The target is a DUF2505 domain-containing protein from Mycobacteriales, and the sequence shown may be just one domain of it.

Target sequence: MPRTFEVAVTSPHSTRQVFDAFAATTYWHDRYAAFGSSMTLDELDRTSTPDGESVRLVMTEDLRADRLPSVIARVYPGELKVRTTEHWQVGGDDRVHGTIEITVLGAPGSGRGHARIEPASGGSRMVVDGTVEVRLPLVGGRVESAIGAEFRRLIPDVGRFTTEWIDNHD

Starting design: ESDYEKFLKALRKLINFIEKNLDDDDDEEEEEEKKKIFDELSEELVDAAIDYMEELRDKNDHHHHHFAIRLLFLVIFVPFAFPER

All structures and binding outcomes here come from a model, and none has been measured.

The starting design is an 85-residue minibinder that meets the target with three helices. Helix 1 lies against target P69, V71, I72 and V75. Helix 2 runs along the target from L138 to R153, forming salt bridges to R142 and E150. Helix 3 spreads mostly hydrophobic side chains over the target's helices, strands and loops. Each trial edits the best design so far, called the parent.

## Trial 1: E43I and L72M

Problem: What happens when E43I in helix 2 is combined with L72M in helix 3?

Solution: The pair gives a better predicted binder and becomes the parent. Binder E43 rests on target V139, whereas I43 rests on L138. Binder M72 keeps the leucine's contacts with target A146 and I147 and also reaches V143. Shedding a charge and adding a flexible, nonpolar side chain may both suit this greasy surface, but neither edit can be credited alone.

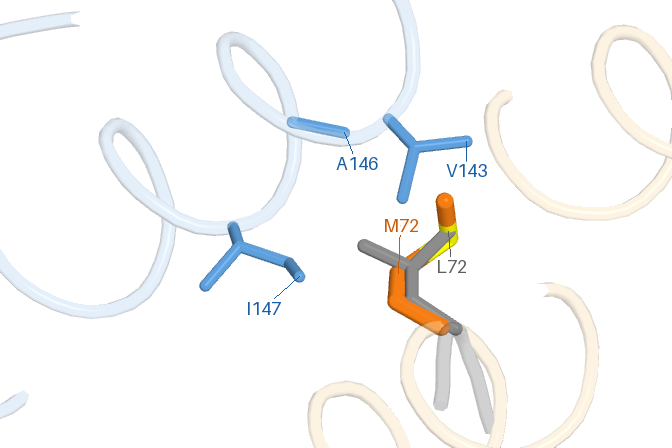
L72M beside target V143, A146 and I147, with the old side chain gray, the new one orange and target residues blue. In every panel, a dashed line is a polar contact in that particular model; only those that persist from model to model count as bonds in the text.

## Trial 2: F77W

Problem: Does a larger aromatic ring, F77W in helix 3, help?

Solution: The variant is about as likely to bind, by the model, so the parent stays. The tryptophan holds on to target Y76, L80 and A107 and hydrogen-bonds to the backbone of L105, but loses L63 and V104. The new bond may simply offset the lost packing.

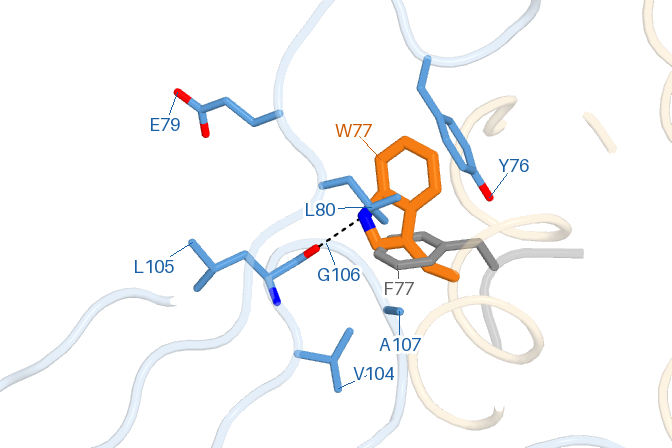
F77W among target Y76, L80, V104, L105 and A107.

## Trial 3: M53R and F80D

Problem: How does the design take new charges, M53R in helix 2 and F80D in helix 3?

Solution: It becomes a far poorer predicted binder, and both edits are dropped. In the parent, binder M53 lies on target A146 and E150, and F80 covers the loop from G106 to P108. The variant has no reliable pose. Burying either charge could be costly, but the trial cannot separate them.

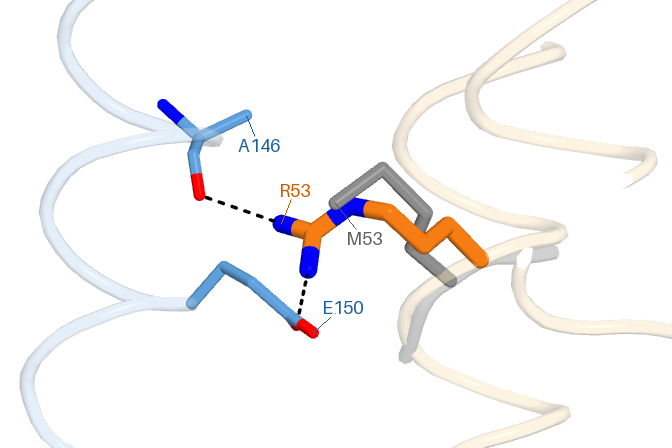
M53R near target A146 and E150.

## Trial 4: F80N

Problem: What does a neutral amide, F80N, do at the end of helix 3?

Solution: By the model, this design is more likely to bind, and F80N is carried forward. The phenylalanine packs against target G106, A107 and P108. The asparagine keeps P108 and hydrogen-bonds to the backbone of G106, while binder V78 gains contact with target I72. The loop seems to reward a hydrogen-bond donor, which the aspartate side chain in trial 3 cannot supply.

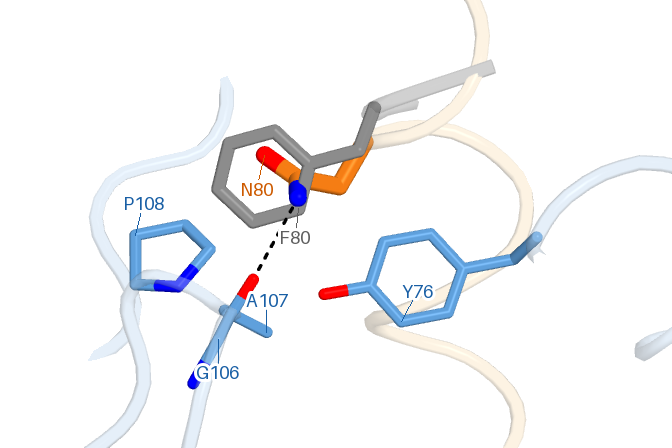
F80N beside target G106, A107 and P108.

## Trial 5: N16D

Problem: Is a negative charge useful in helix 1, through N16D?

Solution: Predicted binding is essentially unchanged, and the edit is left behind. Binder N16 only grazes target R74, while D16 forms a salt bridge with it. Water competes for exposed charges, which may explain why the pairing adds so little.

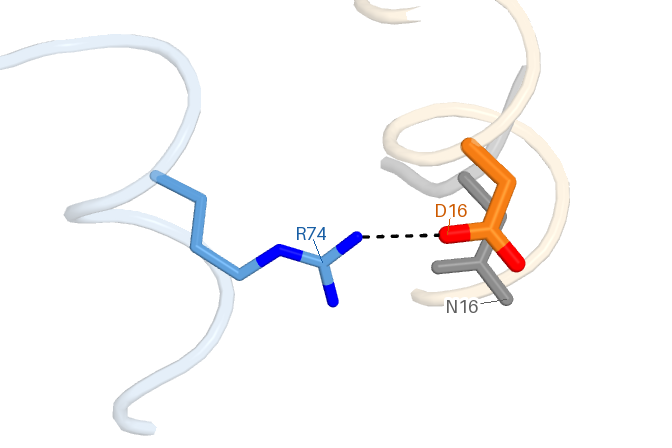
N16D next to target R74.

## Trial 6: F7L

Problem: Can leucine stand in for phenylalanine in helix 1, as F7L?

Solution: The result is a far poorer predicted binder, so F7 stays. Its ring leans on target L68, whereas the leucine has no lasting contact with the target. Binder F73 also loses target V82, and binder V78 loses target I72, suggesting that the ring helps seat helix 3.

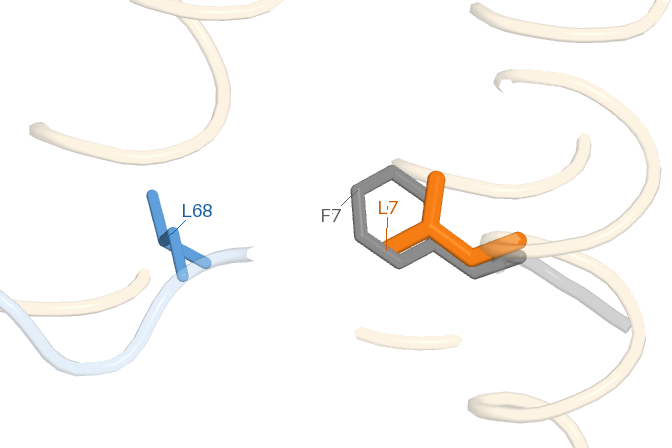
F7L near target L68.

## Trial 7: L8M and I76V

Problem: What follows from L8M in helix 1 together with I76V in helix 3?

Solution: The design is less likely to bind, by the model, and neither edit is kept. Binder L8 just brushes target L68, while M8 settles on P69. Binder V76, a carbon smaller than isoleucine, retains target V134, L136 and V143 but loses P108. A less well filled hydrophobic patch is a plausible cause, though M8 may share the blame.

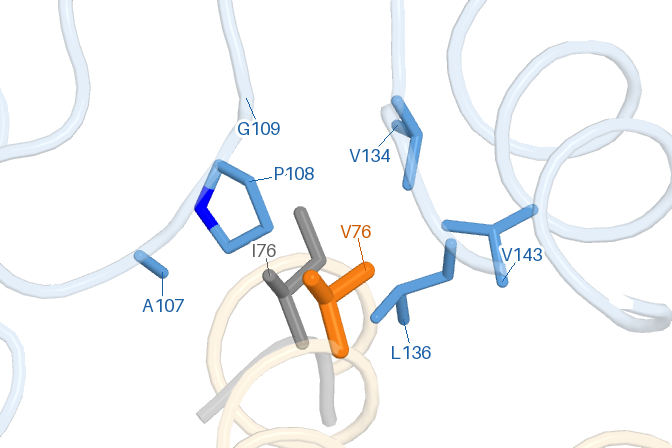
I76V among target P108, V134, L136 and V143.

## Trial 8: I50Q and A68H

Problem: How do the polar edits I50Q in helix 2 and A68H in helix 3 fare?

Solution: Together they make a far poorer predicted binder and are discarded. Binder Q50 keeps target A146 but gives up the isoleucine's packing on R142. Binder H68 adds a hydrogen bond to target E150, which the alanine only rests against, while binder M53 loses both A146 and E150. Lost nonpolar packing, crowding by the histidine, or both may outweigh the new bond.

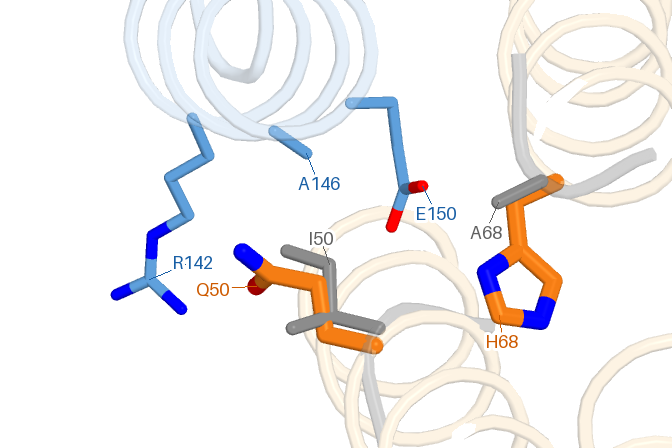
I50Q and A68H with target R142, A146 and E150.

## Trial 9: S42D

Problem: What is the effect of S42D in helix 2?

Solution: The model makes this variant less likely to bind, so the serine remains. Both side chains only skim target V139, so the contacts do not explain the decline. A charge beside a nonpolar surface may be unwelcome.

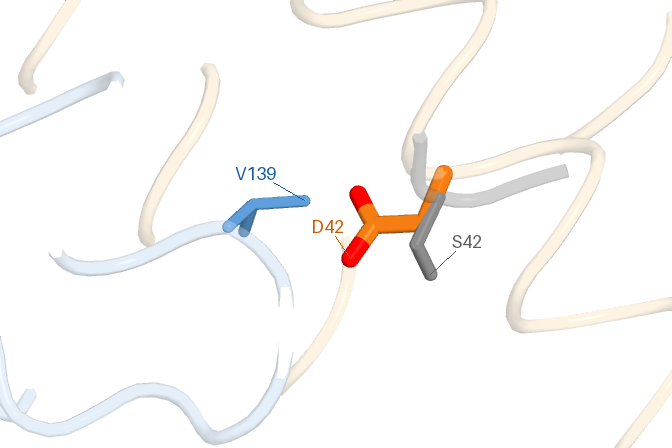
S42D near target V139.

## Trial 10: E19D

Problem: Does shortening an acidic side chain in helix 1, E19D, matter?

Solution: The variant is about as good a predicted binder as the parent, which is retained. Binder E19 forms a salt bridge with target R74, and the shorter D19 makes no consistent contact. As in trial 5, charge pairing with R74 appears to count for little.

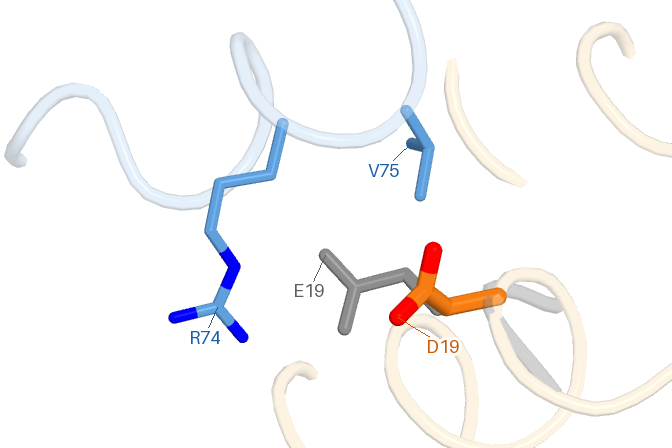
E19D near target R74 and V75.

## Trial 11: R70K

Problem: Are the positive side chains interchangeable in helix 3, as R70K?

Solution: Lysine gives a poorer predicted binder and is not adopted. Like binder R70, it packs against target E61 and L63 and pairs with the charge of E61. It loses the salt bridge to target D66 and the hydrogen bond to the backbone of G36. Arginine's broad guanidinium group probably serves several partners better than lysine's amine can.

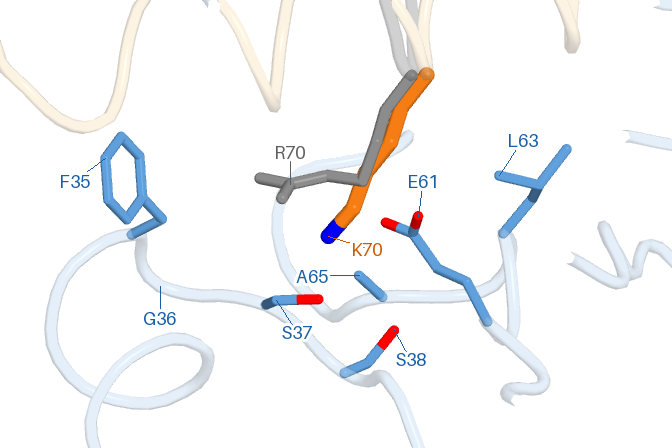
R70K among target G36, E61 and L63.

## Trial 12: V46N

Problem: What happens with an amide in helix 2, V46N?

Solution: The design is far less likely to bind, by the model, and the parent stands. Binder V46 nestles against target V139, R142 and V143, while the variant cannot be placed with confidence. Asparagine is close to valine in size, so its polarity is the likely problem.

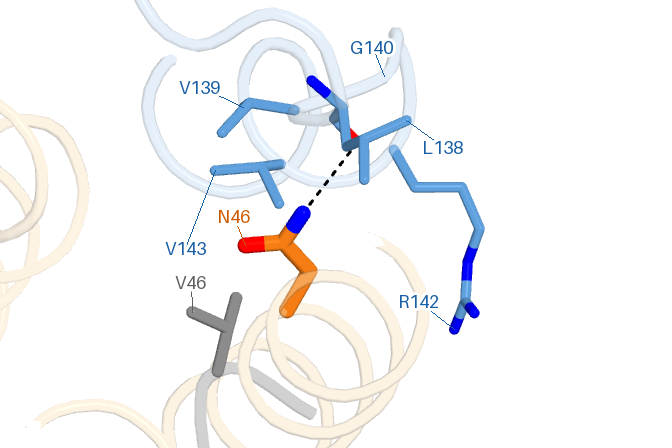
V46N beside target V139, R142 and V143.

## Trial 13: I50P

Problem: How does helix 2 respond to I50P?

Solution: A far poorer predicted binder results, and the edit is set aside. Binder I50 lies across target R142 and A146, and the proline variant finds no dependable pose. Proline lacks a backbone NH and may disrupt the helix as well as removing packing.

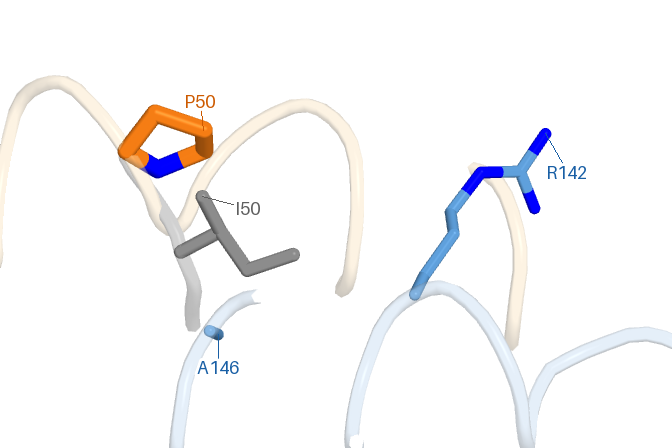
I50P, laid onto the parent's pose, near target R142 and A146.

## Trial 14: I15M and V46M

Problem: What do methionines bring, through I15M in helix 1 and V46M in helix 2?

Solution: By the model, the pair is far less likely to bind, and neither is kept. In the parent, binder I15 touches target V71 and V75, and binder V46 touches target V139, R142 and V143. The variant's placement is uncertain. Both edits stay nonpolar, so shape may matter at one or both sites.

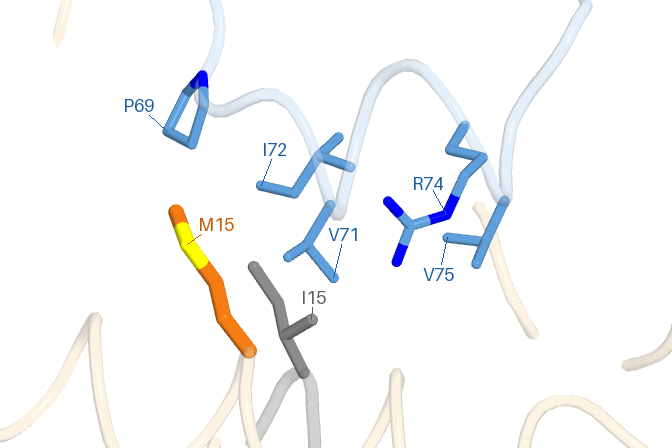
I15M beside target V71, I72 and V75.

## Trial 15: P79I

Problem: What does P79I do near the end of helix 3?

Solution: It yields a far better predicted binder and is carried forward. Both proline and isoleucine pack against target L136. Elsewhere, binder H66 gains target Y32, binder F77 regains target L63, and binder R70 trades target E61 for S37. The contacts alone hardly explain so large a gain. Restoring a backbone NH may let the helix sit better.

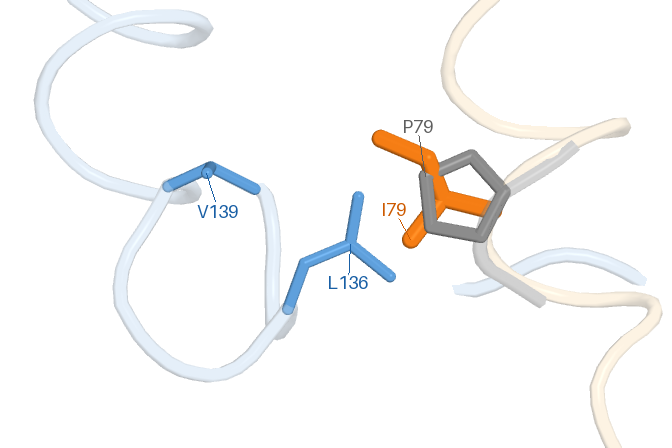
P79I beside target L136 and V139.

## What the target wants

The best design carries E43I, L72M, F80N and P79I. It is a far better predicted binder than the start, with a confidently modelled interface.

Final design: ESDYEKFLKALRKLINFIEKNLDDDDDEEEEEEKKKIFDELSIELVDAAIDYMEELRDKNDHHHHHFAIRLMFLVIFVINAFPER

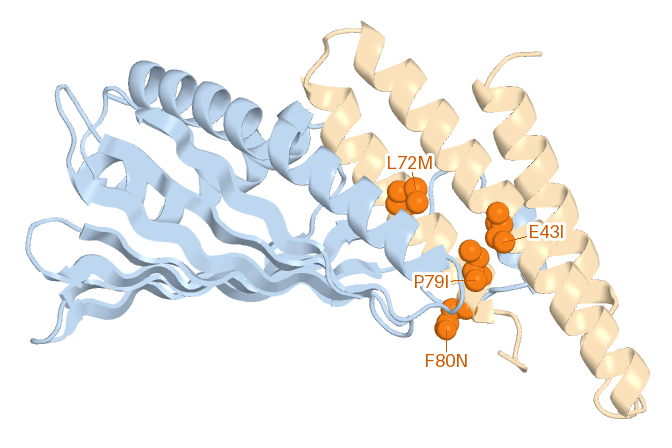
The final complex, with the target pale blue, the binder pale orange and side chains that differ from the start as orange spheres.

The predictions favor a largely hydrophobic helix 3. Binder M72, I76 and I79 cover target V134, L136, V143 and I147, while binder F73 and F77 lie on the strands around target L80, V82 and V104. Branched, nonpolar V46 and I50 in helix 2 suit the target surface from V139 to A146. In helix 1, the predictions favor aromatic F7, with I15 retained against target V71 and V75.

Polar side chains are favored at particular spots: asparagine at binder position 80, donating to the backbone of target G106, and arginine rather than lysine at binder position 70. Salt bridges to target R74 appear optional.

The predictions argue against proline at binder positions 50 and 79, asparagine at 46, aspartate at 42 and leucine at 7. They also disfavor M53R with F80D, L8M with I76V, I50Q with A68H, and I15M with V46M, though these are judged only as pairs.